# Designing a minibinder for a thioredoxin domain-containing protein

The target is a thioredoxin domain-containing protein from Chloroflexota, possibly a single domain of it.

Target sequence: MIPDFTLPLFSGYEYAGQSEVKLSELRGKVVVLNFWASWCKPCEQEAAELQQAWEFYEPTGQVIFLGVDYVDTEPEARIYLQKFHITFANGPDMGTRISQLFRIQGVPETYFIDKTGVLRYVQVGPFTSVGQIQAQIDALLSE

Starting binder sequence: EIIYEIIVKGKTYLIKHKFDDSDDPYYQAMRVFRNGEEPDSDEQDEVFREFFKRKKKGEIKELPN

Modelled complex:
Amino acid sequence: MIPDFTLPLFSGYEYAGQSEVKLSELRGKVVVLNFWASWCKPCEQEAAELQQAWEFYEPTGQVIFLGVDYVDTEPEARIYLQKFHITFANGPDMGTRISQLFRIQGVPETYFIDKTGVLRYVQVGPFTSVGQIQAQIDALLSE
Amino acid sequence: EIIYEIIVKGKTYLIKHKFDDSDDPYYQAMRVFRNGEEPDSDEQDEVFREFFKRKKKGEIKELPN
Repeated sequence: MIPDFTLPLFSGYEYAGQSEVKLSELRGKVVVLNFWASWCKPCEQEAAELQQAWEFYEPTGQVIFLGVDYVDTEPEARIYLQKFHITFANGPDMGTRISQLFRIQGVPETYFIDKTGVLRYVQVGPFTSVGQIQAQIDALLSE
Repeated sequence: EIIYEIIVKGKTYLIKHKFDDSDDPYYQAMRVFRNGEEPDSDEQDEVFREFFKRKKKGEIKELPN
């Protein structure tokens, strides 16, 4: 059972025009939930791959990527997001509330949540290819 | 890991920044403690905001290992 939360979103990184998103409201879509920080070097290793996967699945309407900015500041987070040309929804983990709910060990960590809100896979550490990300999403979409 | 000490509103906090210390890219973590326990979310927000502010100015005390 995964915890529910509401994530405030950075301006320019909204979901469906909304300045916040509640995880439980995303039923019906596969959710790729990525914890990262601007100071996190291994996060940089996967950022382009996450964006490439987002671009591949975004037109399907079946997948949402959601970035949670862990222990960071908004100016530095924006520099990171712009550097890697990230276009999926992103917002700050205020007071580490979300990271504590998920009991993350650090960043990056990526949680794959199916259309019914069930956590199916957790990647600890960076992905090294778009194919690794696609394999997890495709498995959830084929069910 | 690197341990920082910061005093915010008269209270002393330790911020522990853990690094990936292997050849594999794993993770980094940053956690704040007061008296060995993590403060509540509002307190963490305040302390981390002050930490990054002072770090940008080069005004952070790093404790020896």

Every structure and outcome described here is a computational prediction, with no measurement behind it.

## Step 1: F52M

What happens when F52, on the binder's first helix, becomes methionine? Predicted binding is greatly reduced. The phenylalanine ring rests against target W39, V71, D72 and T73, whereas the methionine variant cannot be placed reliably on the target. Both side chains are nonpolar, so the patch probably needs the breadth and rigidity of a ring.

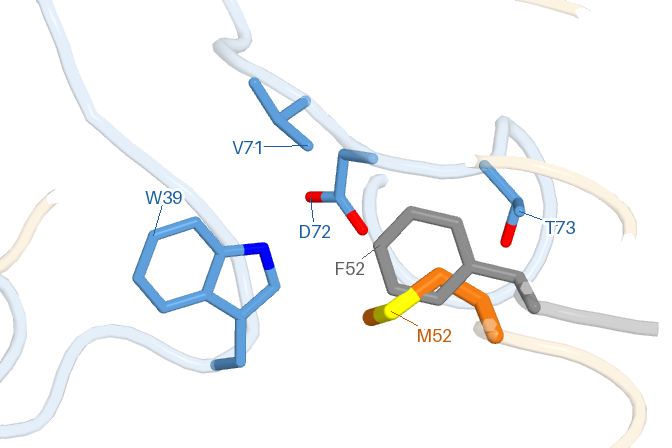
F52M beside target W39, V71, D72 and T73, with the old side chain gray, the new one orange and target residues blue. Each close-up shows one of several predicted models, with close polar atoms joined by dashes; the discussion ignores those that don't recur across predictions.

## Step 2: A29Q

How does glutamine fare in place of A29, on the binder's third strand? Predicted binding is essentially unchanged. Alanine only grazes target W39, Y70, Q105 and G106. Glutamine adds a hydrogen bond to the backbone of Q105, but perhaps gives up equally good bonds to water. Alanine stays.

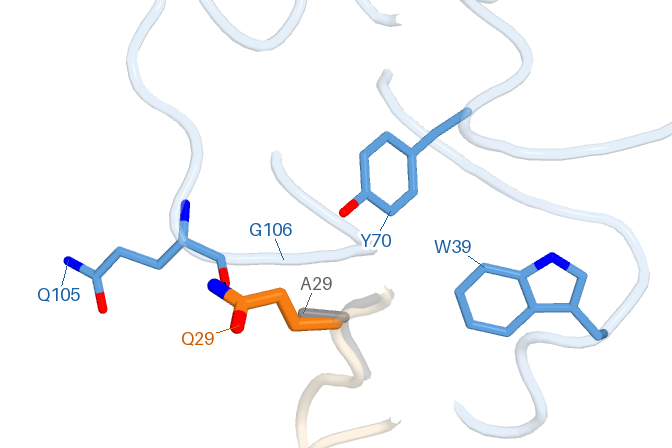
A29Q with target W39, Y70, Q105 and G106.

## Step 3: F52L

What does leucine do at binder position 52? The swap is disfavored by the calculation. Again no dependable binding pose emerges. Leucine is shorter than phenylalanine and is not flat, so it probably cannot cover the same surface from target W39 to T73.

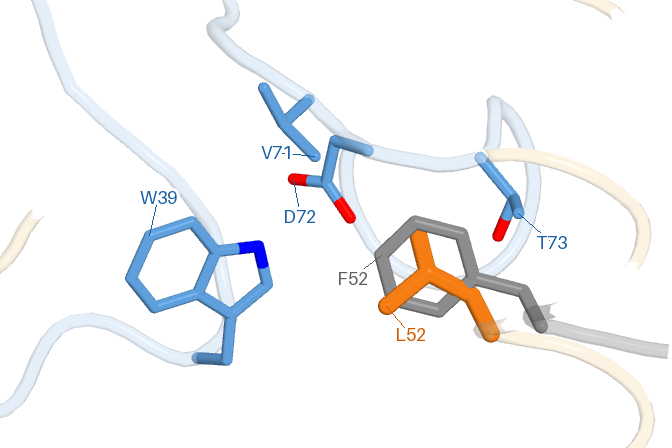
F52L with target W39, V71, D72 and T73.

## Step 4: M30P

What follows from putting proline at M30, in the binder's third strand? It is predicted to destabilize the complex severely. Methionine lies against target W39 and V71 while its backbone hydrogen-bonds to Y70. With proline, the binder's placement becomes uncertain. Proline has no amide hydrogen and restricts the backbone, so it may distort the strand as well as remove the long nonpolar side chain.

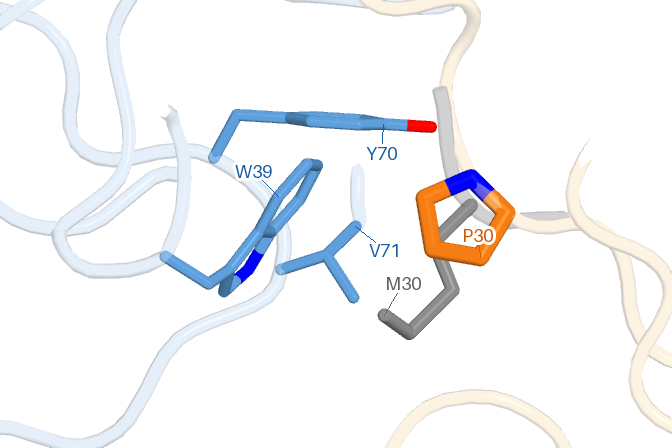
M30P with target W39, Y70 and V71.

## Step 5: Q28L

How does the binder respond to leucine at Q28, on the same strand? Predicted binding is sharply reduced. Glutamine sits against target W39 and P42 and makes a backbone-to-backbone hydrogen bond with V107. The leucine variant yields no trustworthy pose. Since leucine could make that backbone bond too, its branched shape or its lack of a polar tip is the likelier cause.

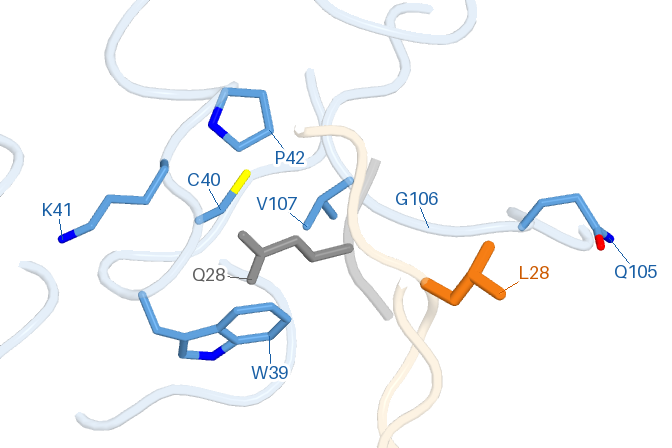
Q28L with target W39, C40, K41, P42 and Q105 to V107.

## Step 6: Q28E

And what does glutamate do at binder position 28? Predicted binding is greatly improved. Glutamate keeps the contacts with target W39, P42 and V107 and adds a hydrogen bond to the backbone of target K41. The backbone of binder P25 also gains a bond to target Q45.

Target K41 lies at the start of a helix, where free backbone NH groups often welcome a negative charge. That may explain why glutamate outdoes the similarly shaped glutamine. Q28E enters the working design.

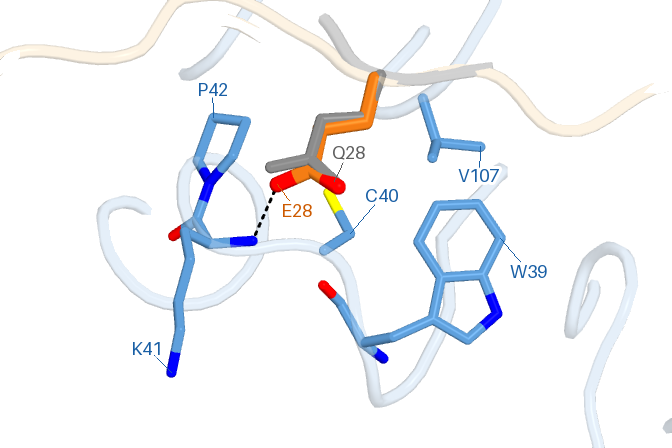
Q28E with target W39, C40, K41, P42 and V107.

## Step 7: Y26E+D45H

What comes of pairing Y26E, in a binder loop, with D45H, on the first helix? Predicted binding stays about the same. Tyrosine lies along target V124 and G125 and bonds to the V124 backbone, while glutamate only brushes the nearby surface. Histidine keeps the aspartate's contact with target M94 but loses its contact and backbone bond with G95.

Other contacts go too, including the bond from binder P25 to target Q45. These losses do not explain the level result, and the swaps cannot be judged separately. Neither is kept.

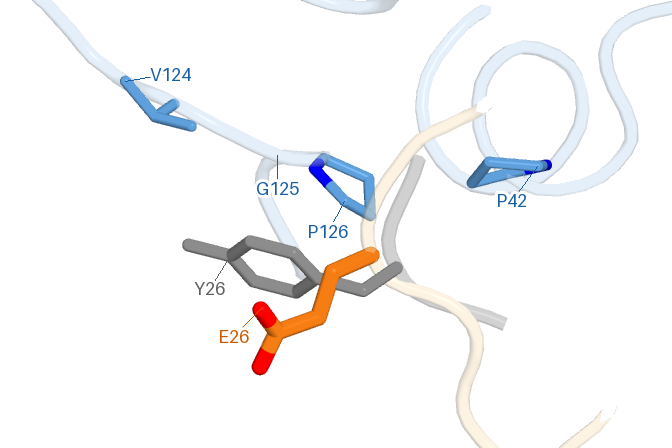
Y26E with target P42, V124, G125 and P126.

## Step 8: P25G+S41N

How do P25G in the binder's loop and S41N on its first helix fare together? The pair is favored by the calculation. Glycine gives up proline's contacts with target P42 and Q45 and only skims V124. Asparagine keeps serine's contacts with target G95 and R97, including the bond to the G95 backbone, and adds a hydrogen bond to Q100. Binder D45 loses its own bond to G95.

The longer polar side chain may help, as may a more flexible loop, but neither swap is tested alone. Both join the working design.

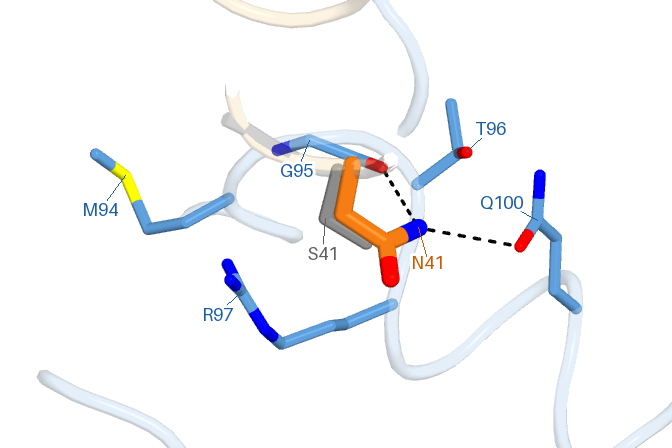
S41N with target M94, G95, T96, R97 and Q100.

## Step 9: F52H+K56E

What is the effect of F52H+K56E, both on the binder's first helix? Predicted binding falls steeply. Histidine touches target V71 and D72 and bonds to the D72 backbone, but loses W39 and T73. Glutamate meets target P75, where lysine only grazed E76.

Binder D45 gains a salt bridge to target R97, while binder N41 loses its bond to G95. Given the earlier swaps at 52, losing phenylalanine is a plausible cause, though this pair cannot establish it.

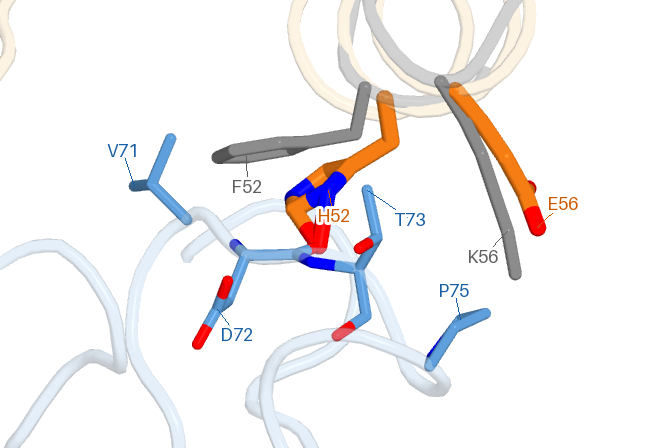
F52H+K56E with target V71, D72, T73 and P75, the old binder laid onto the new pose.

## Step 10: A29L

What does leucine bring to binder position 29? Predicted binding is reduced. Leucine presses against target Y70 and G106, which alanine hardly reaches, so the extra contact does not explain the result. Because glutamine is tolerated here, size alone is an unlikely cause, and the branched, nonpolar shape may fit poorly.

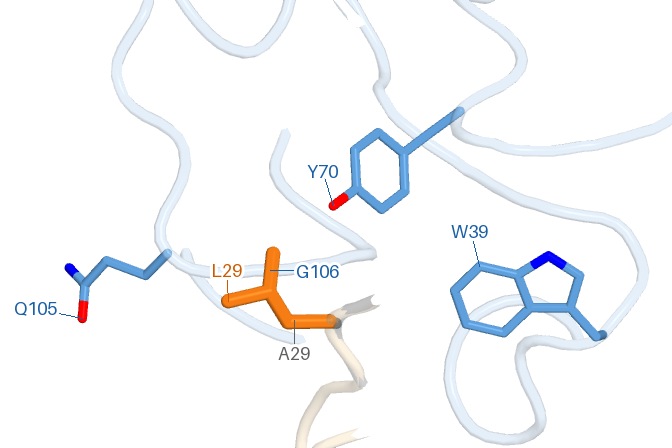
A29L with target W39, Y70, Q105 and G106.

## Step 11: E28Y+N41D

What happens when the binder takes E28Y on its strand and N41D on its helix? The pair is strongly disfavored by the calculation, and no reliable pose is found. Tyrosine puts a bulky ring where glutamate bonds to the backbone of target K41. Aspartate lacks the hydrogen-bond-donating amide that asparagine carries near target G95 and Q100. Either change could be responsible.

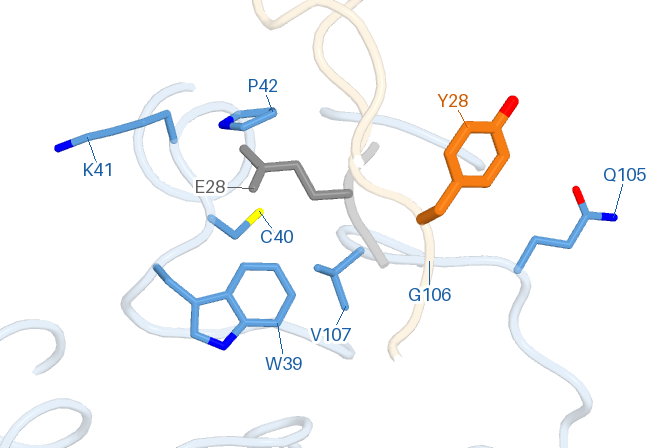
E28Y with target W39, C40, K41, P42 and Q105 to V107.

## Step 12: D45E

What does lengthening binder D45 to glutamate do? It is predicted to stabilize the complex. Aspartate touches only target G95, whereas glutamate also lies against M94 and forms a salt bridge with R97. Binder F48 and R49 now reach target M94 as well, and binder N41 gains a bond to T96. The extra methylene seems to let the helix settle more fully against this loop. D45E is carried into the working design.

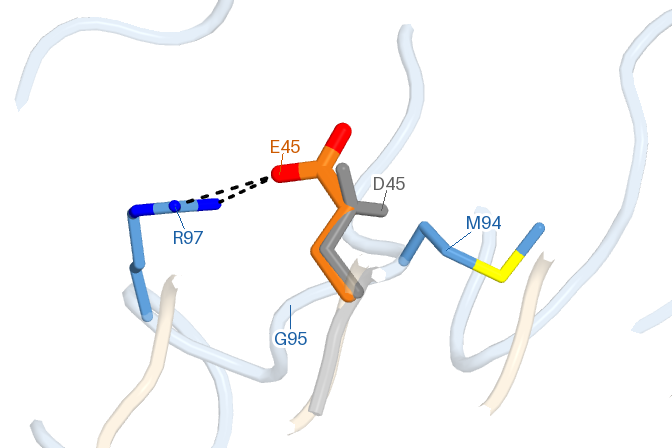
D45E with target M94, G95 and R97.

## Step 13: F52H

How does F52H perform alone in the binder? Predicted binding is much reduced. Histidine stays near target V71, D72 and T73 and bonds to the V71 backbone, but loses the contacts phenylalanine makes with W39 and M94. A new salt bridge between binder K56 and target E76 does not rescue it. With methionine and leucine also disfavored, the site appears to need a ring that is both large and nonpolar.

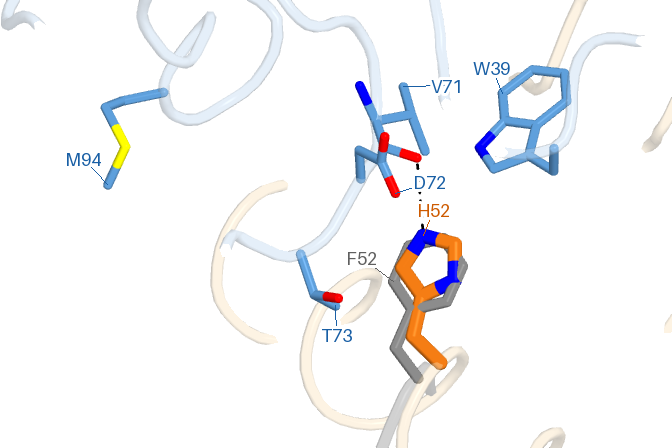
F52H with target W39, V71, D72, T73 and M94.

## Step 14: F48V

What if F48, one turn earlier on the binder's helix, becomes valine? The calculation disfavors the swap. Phenylalanine spans target V71 and M94, while valine reaches only V71. Binder E45 also loses its salt bridge to target R97, and binder N41 its bond to T96. The smaller side chain probably leaves a gap and lets the helix shift.

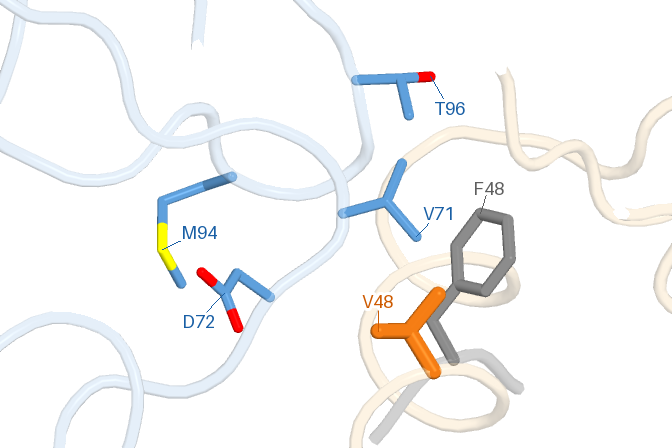
F48V with target V71, D72, M94 and T96.

## Step 15: D42R

What does reversing the charge of D42, on the binder's first helix, do? Predicted binding is about unchanged. Aspartate forms a salt bridge with target R97, and arginine makes no lasting contact with the target. The bridge may be worth little because it is exposed to water, or because binder E45 also pairs with R97. D42 stays.

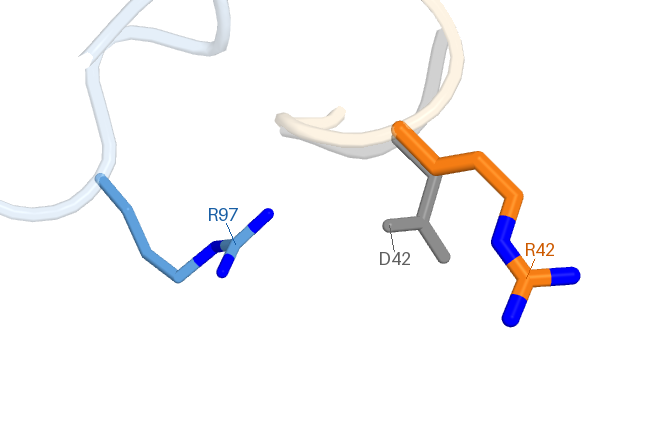
D42R with target R97.

## Step 16: E45I

How does isoleucine fare at binder position 45? It is predicted to destabilize the complex markedly. Isoleucine still touches target M94 but loses G95 and the bridge to R97. Binder N41 also loses its hydrogen bonds to target G95, T96 and Q100. A nonpolar side chain that branches close to the backbone may unseat this end of the helix.

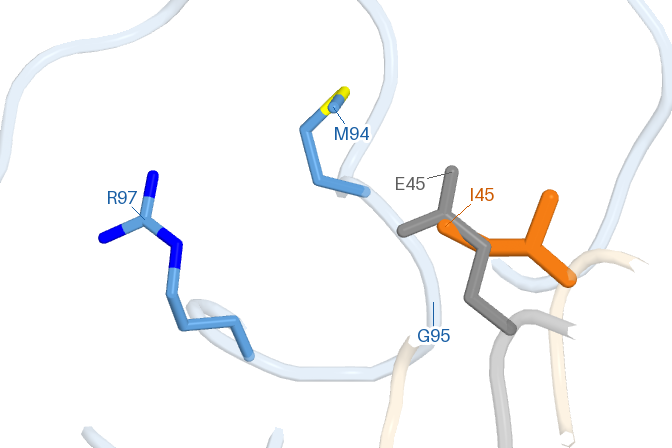
E45I with target M94, G95 and R97.

## Step 17: D42K

What does lysine do at binder position 42? The calculation shows no real change. Like arginine, lysine finds no stable partner on the target, and this time binder E45 loses its bridge to target R97 too. The salt bridges therefore seem dispensable, which suggests that E45 helps more through its fit than through that charge pair. The swap is not kept.

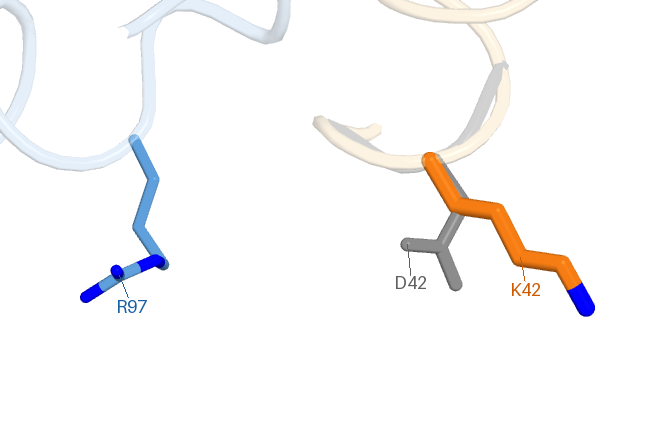
D42K with target R97.

## The resulting design

The best design is the working design from step 12, carrying P25G+Q28E+S41N+D45E. Its predicted binding is greatly improved over the start, and its interface is modelled with confidence.

Final binder sequence: EIIYEIIVKGKTYLIKHKFDDSDDGYYEAMRVFRNGEEPDNDEQEEVFREFFKRKKKGEIKELPN

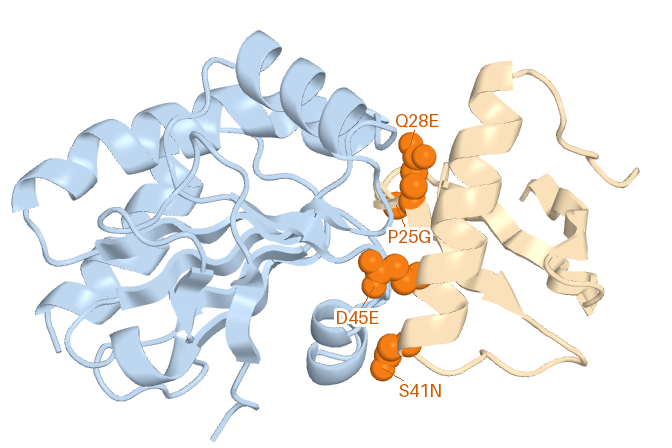
The final complex, with the target pale blue, the binder pale orange and the side chains that differ from the start as orange spheres.

## What this target wants from a binder

The predictions favor a binder strand and helix that meet around target W39 and V71. On the strand, position 28 prefers glutamate, which lies against target W39 and P42 and bonds to the K41 backbone. Backbone bonds from binder 28 to target V107 and from binder 30 to target Y70 hold the strand in place, with binder M30 covering W39 and V71.

On the helix, the predictions favor phenylalanine at 52 and 48, against the surface around target W39, V71 and M94. Glutamate at 45 suits the target's M94 to R97 stretch. Asparagine at 41 offers hydrogen bonds there and to Q100, though its benefit is seen only together with G25. Binder position 42 tolerates either charge, and 29 accepts alanine or glutamine.

The calculations argue against methionine, leucine or histidine at binder position 52, valine at 48, isoleucine at 45, proline at 30, and leucine at 28 or 29. An added hydrogen bond or salt bridge is no guarantee of better predicted binding, least of all when it comes at the cost of the aromatic packing.